Mutating a minibinder against a Streptomyces restriction endonuclease

A phenylalanine on a loop marks one edge of this site on a restriction endonuclease from Streptomyces achromogenes. Beside it lie strands that mix hydrophobic side chains with glutamates and arginines. All structures and binding outcomes here are predictions, with no affinity measurements behind them.

Target sequence: MRVPLKEIDALHHREFEFTVRDLMRRDGFEAERFGGAHDDVCDVRGVDADGRIWVVQCKHKQDGWEGKAIGVEVPQRLNGTAQTVHGARFAVIITNGGFTLSAVERSETYGVHLIDRGRLELWAAEGRALWTVLEGVKPARREIPEEYAGAGPVAG

Starting binder, 65 residues: QSKAEAAIKLAEAALRALKRGADKKTLKELEKLLEKMRKDKKNYEKYAKEYFKIAYKARREMERQ

Structure prediction before any mutation:
Amino acid sequence: MRVPLKEIDALHHREFEFTVRDLMRRDGFEAERFGGAHDDVCDVRGVDADGRIWVVQCKHKQDGWEGKAIGVEVPQRLNGTAQTVHGARFAVIITNGGFTLSAVERSETYGVHLIDRGRLELWAAEGRALWTVLEGVKPARREIPEEYAGAGPVAG
Amino acid sequence: QSKAEAAIKLAEAALRALKRGADKKTLKELEKLLEKMRKDKKNYEKYAKEYFKIAYKARREMERQ
């Protein structure tokens, strides 16, 4: 399964959340979408093959790179709930746009992982596994399921 | 797919991985919470919160080994 960034840019934010879930499933996660009208903290949750718990917040920008960069309030909010509410080993924010410098610096302090447009290209379009595009994350034990190789975009 | 069923699938995946090294008491506690989620889906969130808190701690202990 590979998804070009032009296709990602065209998605509705809900479709982006399902796409992230399916990209995680491609990488061998058990992954489920929890997004809803009021939940802006954790859109996708996953368990990798090693049993490590992941929470993912998706920030879709219709203008892609031209969209407003993600600010510091986003990692602040996610850090406040990821481990204490969801038991997450890893918290990730994924955007098809960018992050402000303050968001990056605060995320490094918290240990929140950021996937900007460049890392999203590697993960979604070039088909690299999620742990390979993050720093300091050991690979999971499972191989990528063959059924996700070459799969098209997600319909919800 | 309801959020309760999604949480149960994630809990089942976490338990499968923890069986490789978590202690027997911890696994029994997780099984009880998982069963409560299955039987009381309307209130799954409280059971899931406790489940994943325990699973996180168990996973961290296994990583220290």

The binder's helix 1 lies against target Phe34, Glu32, Glu30 and Val47, while helix 3 meets target Ile53 and the stretch from Gly87 to Arg89. Each mutant is made from, and compared with, the best binder so far, called the template. Mutations always refer to the binder.

How would you characterise the impact of p.Ala13Val with p.Ala55Phe on the modelled bound state?

Result: It is greatly destabilised, and the template stays. Ala13 rests against target Glu30 and Val47, and Ala55 in helix 3 grazes target Ile53. The mutant cannot be placed reliably, so neither larger side chain can be singled out.

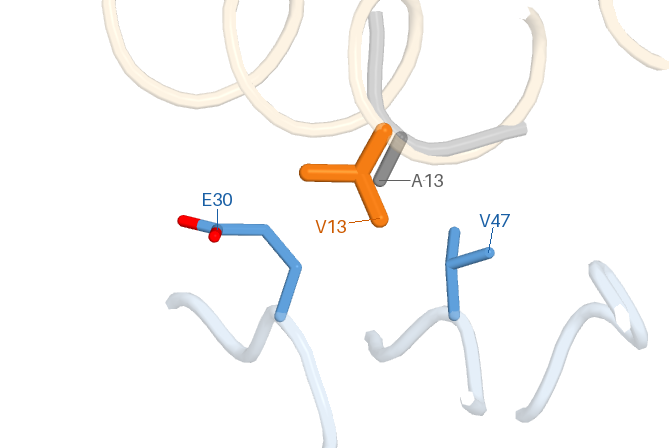
Mutation p.Ala13Val, overlaid on the template's pose near target Glu30 and Val47, with the old side chain gray, the new one orange and target residues blue. In every panel, a dashed line is a polar contact in that particular model; a bond that most other predictions lack is treated as absent in the text.

How would p.Tyr56Thr change the predicted interaction?

Result: It would strengthen it, and this mutant becomes the template. Tyr56 spreads over target Gln83, Gly87, Ala88 and Arg89. Threonine keeps the Arg89 contact and hydrogen-bonds to the Gly87 backbone, suggesting that a short polar side chain suits this loop.

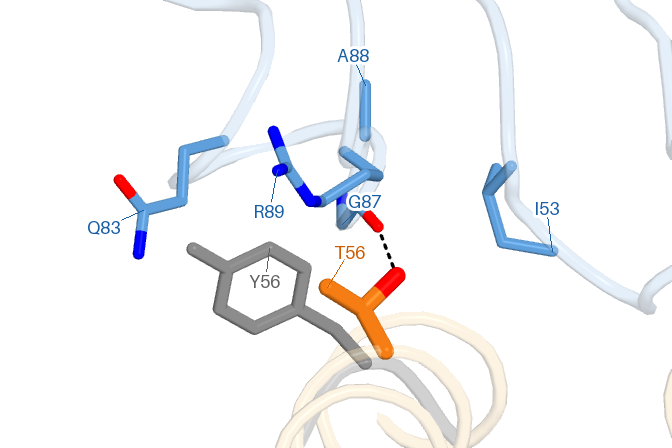
Mutation p.Tyr56Thr with target Gln83, Gly87, Ala88 and Arg89.

Is the binder predicted to improve with p.Ala6Asp?

Result: It appears not; binding worsens sharply, and the mutation is dropped. Aspartate touches target Glu32 and Phe34, as alanine does, but brings a negative charge close to Glu32. Repulsion is the likely cost.

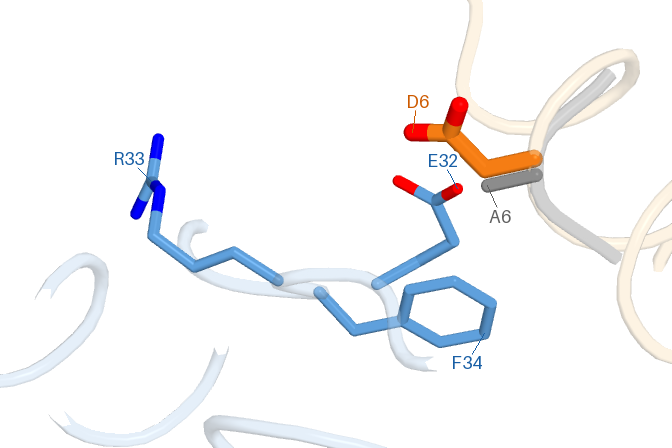
Mutation p.Ala6Asp with target Glu32, Arg33 and Phe34.

Does computed binding rise after p.Ala14Val?

Result: No, it falls steeply, so Ala14 stays. Alanine only brushes target Val47 and Ile53. Valine presses against both, while binder Thr56 and Arg60 lose touch with target Arg89. Extra bulk in helix 1 may shift helix 3.

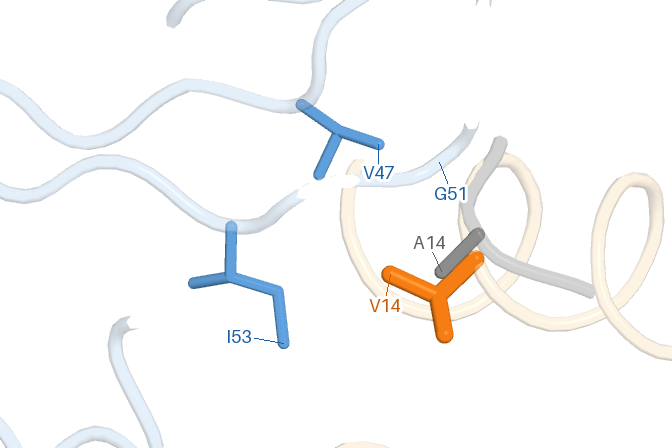
Mutation p.Ala14Val with target Val47, Gly51 and Ile53.

Is predicted binding better after p.Lys49Trp, or not?

Result: It's worse, and the template stands. Lys49 in helix 3 lies against target Val85, whereas tryptophan contacts target Gln83. Losing Val85 may outweigh gains elsewhere, including a salt bridge from binder Glu63 to target Arg89.

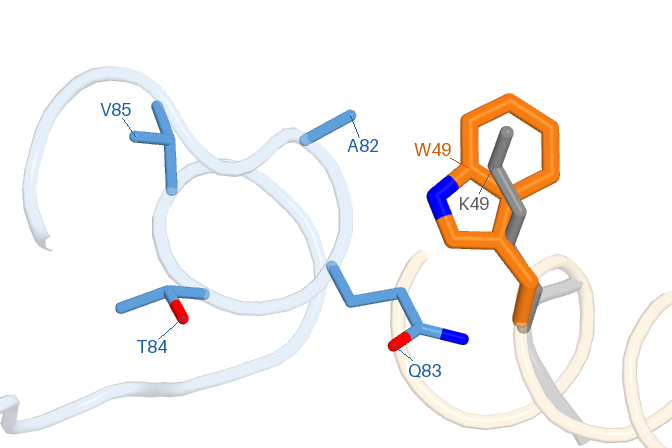
Mutation p.Lys49Trp with target Gln83, Thr84 and Val85.

What do p.Ala13Glu and p.Lys53Arg do to the modelled bound state?

Result: They destabilise it severely, leaving no dependable pose, and are discarded. Glutamate at 13 would neighbour target Glu30, a plausible repulsion. However, binder Lys53, which skims target Gln83, Thr84 and Gly87, changes too, so the cause is uncertain.

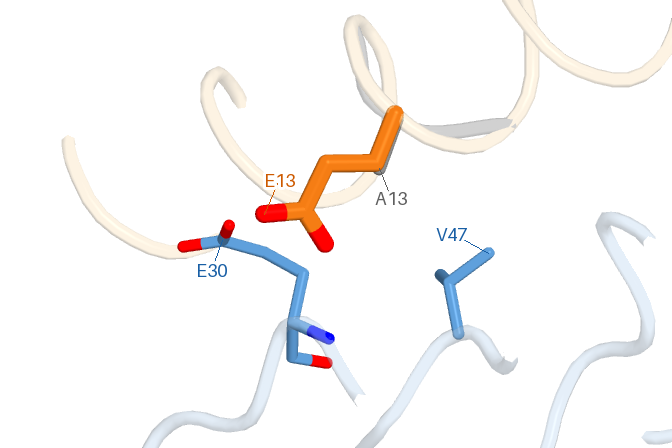
Mutation p.Ala13Glu, overlaid on the template's pose near target Glu30 and Val47.

How would p.Ala13Phe with p.Tyr44Phe change the predicted interaction?

Result: It likely wouldn't change it, and the template is retained. Phe13 keeps alanine's contacts with target Glu30 and Val47 and reaches target Ala49. Position 44 loses its faint touch on target Phe34, while binder Lys9 gains a salt bridge to target Glu32. Position 13 seems to have room for a ring.

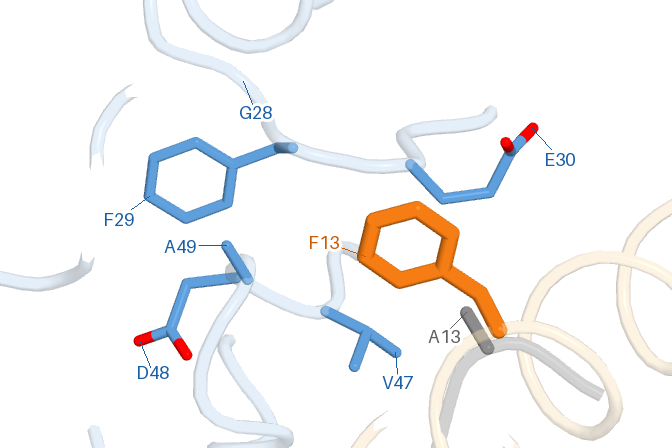
Mutation p.Ala13Phe with target Glu30, Val47 and Ala49.

Is the binder predicted to improve with p.Ala17Met and p.Phe52Tyr?

Result: It appears not; binding worsens greatly, and neither is kept. Ala17 sits at the edge of the target's Ala49 to Gly51 turn, and Phe52 leans on target Ile53. With no trustworthy model of the complex, either the longer chain or the added hydroxyl could be responsible.

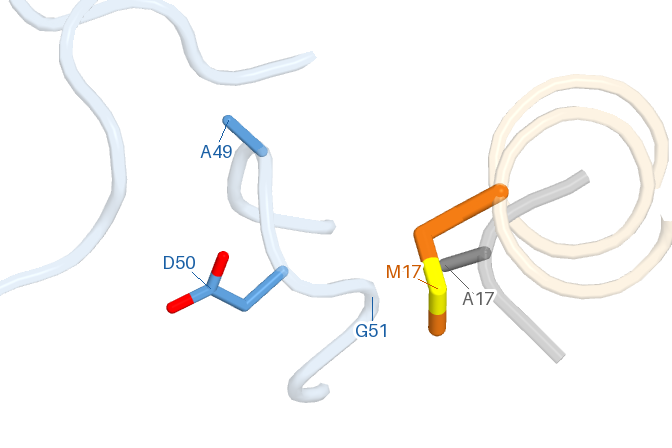
Mutation p.Ala17Met with target Ala49, Asp50 and Gly51.

Does computed binding rise after p.Ala6Lys?

Result: Yes, it rises, and Lys6 joins Thr56 in the template. Lysine preserves the contacts with target Glu32 and Phe34 and adds a hydrogen bond to the backbone of target Arg33. Its positive charge probably also suits Glu32, although no salt bridge appears.

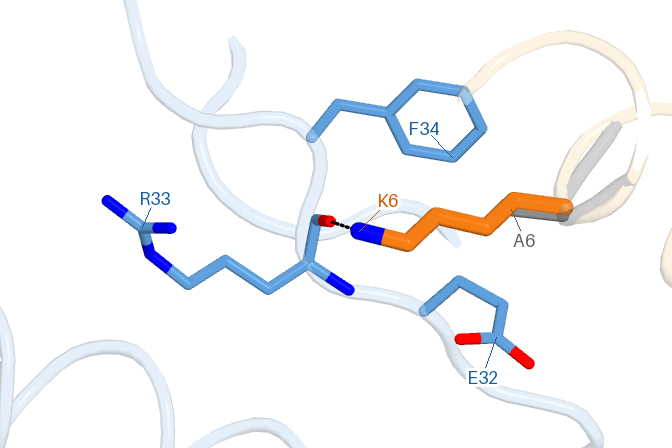
Mutation p.Ala6Lys with target Glu32, Arg33 and Phe34.

Is predicted binding better after p.Ala14Leu, or not?

Result: It's far worse, and alanine remains. Leucine turns light touches on target Val47, Gly51 and Ile53 into firm contacts. Helix 1 gains further contacts, but helix 3 loses those with target Val85, Gly87 and Arg89. Like valine, leucine may act as a wedge.

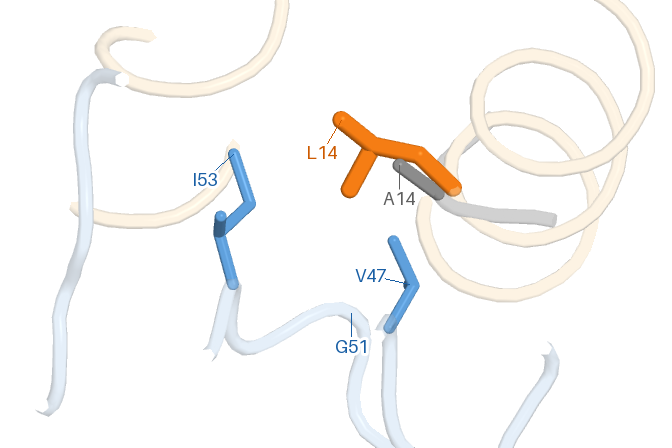
Mutation p.Ala14Leu with target Val47, Gly51 and Ile53.

How would you characterise the impact of p.Tyr44Val with p.Phe52Asn on the modelled bound state?

Result: It is heavily destabilised, with no reliable placement, so the template stays. Tyr44 hardly reaches target Phe34, whereas Phe52 covers target Ile53. Putting a polar amide at that hydrophobic contact is the likelier problem, though the mutations are not separated.

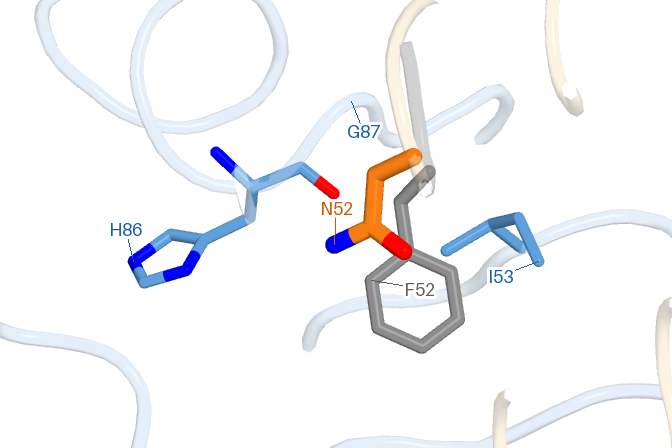
Mutation p.Phe52Asn, overlaid on the template's pose near target Ile53, His86 and Gly87.

How would p.Ala17Gly change the predicted interaction?

Result: It would weaken it, so Ala17 is kept. Alanine now rests against target Asp50, while glycine only grazes target Asp50 and Gly51. The missing methyl group probably costs both contact and helix stability.

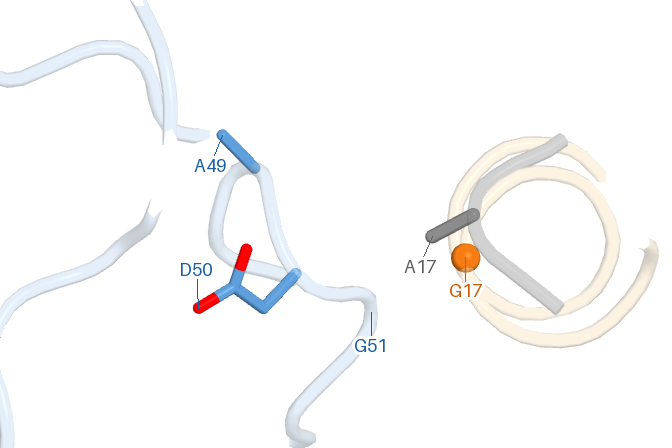
Mutation p.Ala17Gly with target Ala49, Asp50 and Gly51.

Is the binder predicted to improve with p.Lys49Asp?

Result: It appears not; binding worsens markedly, and lysine stays. Aspartate gives up target Val85 and finds no lasting partner. As with tryptophan, the loss suggests that lysine's long, flexible chain is useful here.

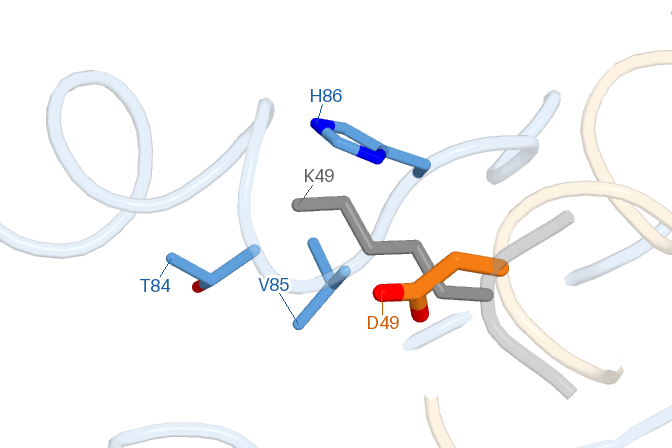
Mutation p.Lys49Asp with target Thr84, Val85 and His86.

Does computed binding rise after p.Glu63Met?

Result: No, it plunges, and the mutant, whose position on the target is uncertain, is dropped. Glu63 only skirts target Arg52 and Arg89 in this template, so direct contacts explain little. Its negative charge may matter near those arginines.

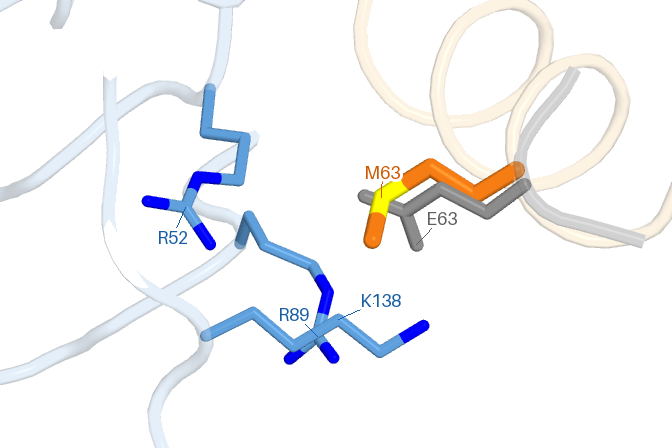
Mutation p.Glu63Met with target Arg52, Arg89 and Lys138.

Is predicted binding better after p.Ala17Asp, or not?

Result: It's much worse, and the template holds. No convincing pose emerges, but aspartate would replace a methyl group touching target Asp50, so repulsion is a reasonable inference.

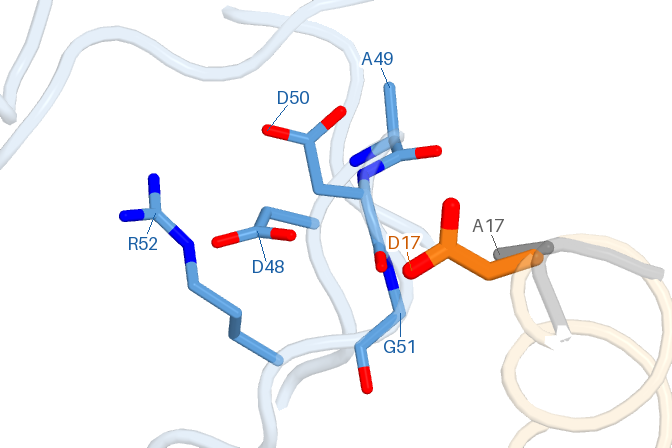
Mutation p.Ala17Asp, overlaid on the template's pose near target Asp48, Ala49 and Asp50.

What do p.Ala7Asn and p.Phe52Tyr do to the modelled bound state?

Result: They destabilise it greatly and are discarded. Asn7 touches target Phe34 more fully than alanine, and Tyr52 still meets target Ile53. Yet helix 3 loses contacts with target Val85 and Arg89 and a hydrogen bond to target Asp50. Both mutants carrying Tyr52 fare badly, but neither isolates it.

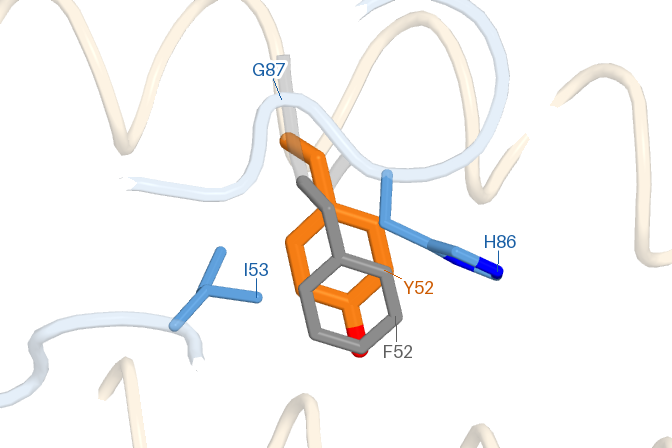
Mutation p.Phe52Tyr with target Ile53, His86 and Gly87.

How would p.Arg59Asn with p.Arg60Ile change the predicted interaction?

Result: They would strengthen it, and both enter the template. Asn59 keeps arginine's contact with target Arg52 and its hydrogen bond to the target Asp50 backbone, and adds one to target Arg89. Ile60 lies against Arg89 without Arg60's like charge. Relief of repulsion probably helps, though the credit cannot be divided.

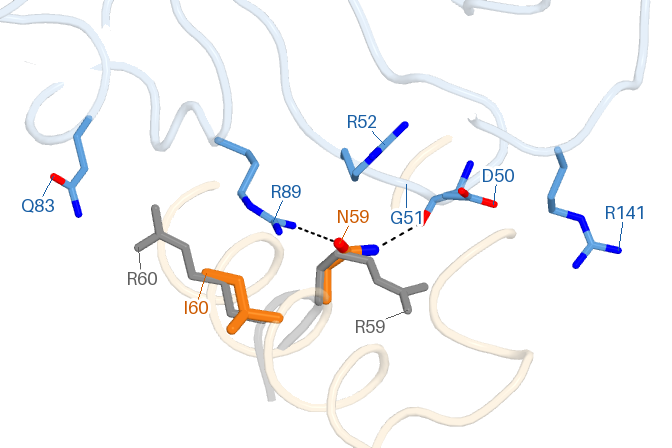
Mutations p.Arg59Asn and p.Arg60Ile with target Asp50, Arg52 and Arg89.

Is the binder predicted to improve with p.Lys6Glu and p.Glu63Ala?

Result: It appears not; binding worsens sharply, and neither is kept. Glu6 loses the hydrogen bond to the target Arg33 backbone and brings like charge near target Glu32. Ala63 forfeits the salt bridge that Glu63 makes with target Arg89 in this template. Both changes could contribute.

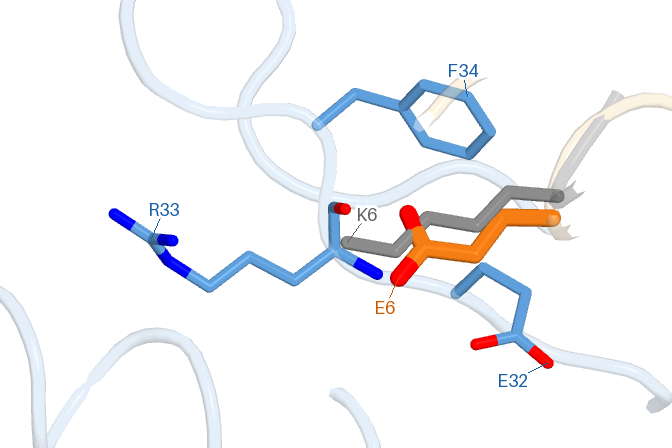
Mutation p.Lys6Glu with target Glu32, Arg33 and Phe34.

The best binder carries p.Ala6Lys, p.Tyr56Thr, p.Arg59Asn and p.Arg60Ile. It is predicted to bind far better than the starting design, with a confidently modelled interface.

Final sequence: QSKAEKAIKLAEAALRALKRGADKKTLKELEKLLEKMRKDKKNYEKYAKEYFKIATKANIEMERQ

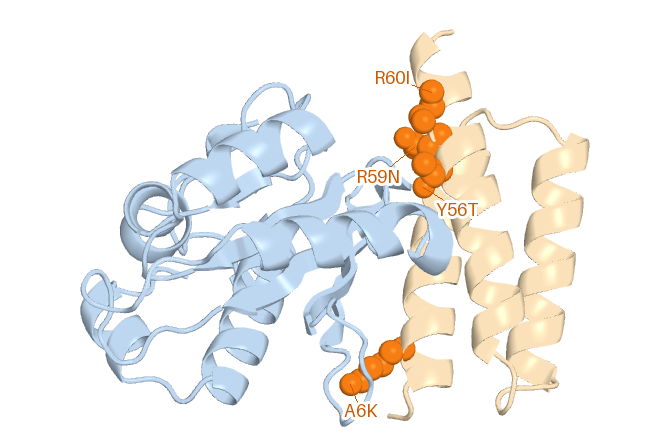
The final complex, with the target pale blue, the binder pale orange and side chains that differ from the start as orange spheres.

What does this target want? On helix 1, the predictions favor lysine at 6, beside target Glu32 and the Arg33 backbone, and small alanines at 14 and 17. Position 13 appears to accept alanine or phenylalanine. Binder Leu10 spans target Glu30, Glu32, Phe34 and Arg45 to Val47, while Lys3 touches target Phe34 and Arg20 hydrogen-bonds to the target Ala49 backbone; these three remain untested.

On helix 3, the predictions favor Lys49 against target Val85, a short hydrogen-bonding threonine at 56 for the target Gly87 backbone and, less certainly, hydrophobic Phe52 against target Ile53. Around target Arg89 they favor a neutral pairing of polar Asn59 and hydrophobic Ile60, with acidic Glu63 nearby.

They argue against acids at binder positions 6, 17 and 49, extra bulk at 14, glycine at 17, tryptophan at 49 and removing the charge at 63. Added contact is not enough in these models: both helices seem to need to sit well at once.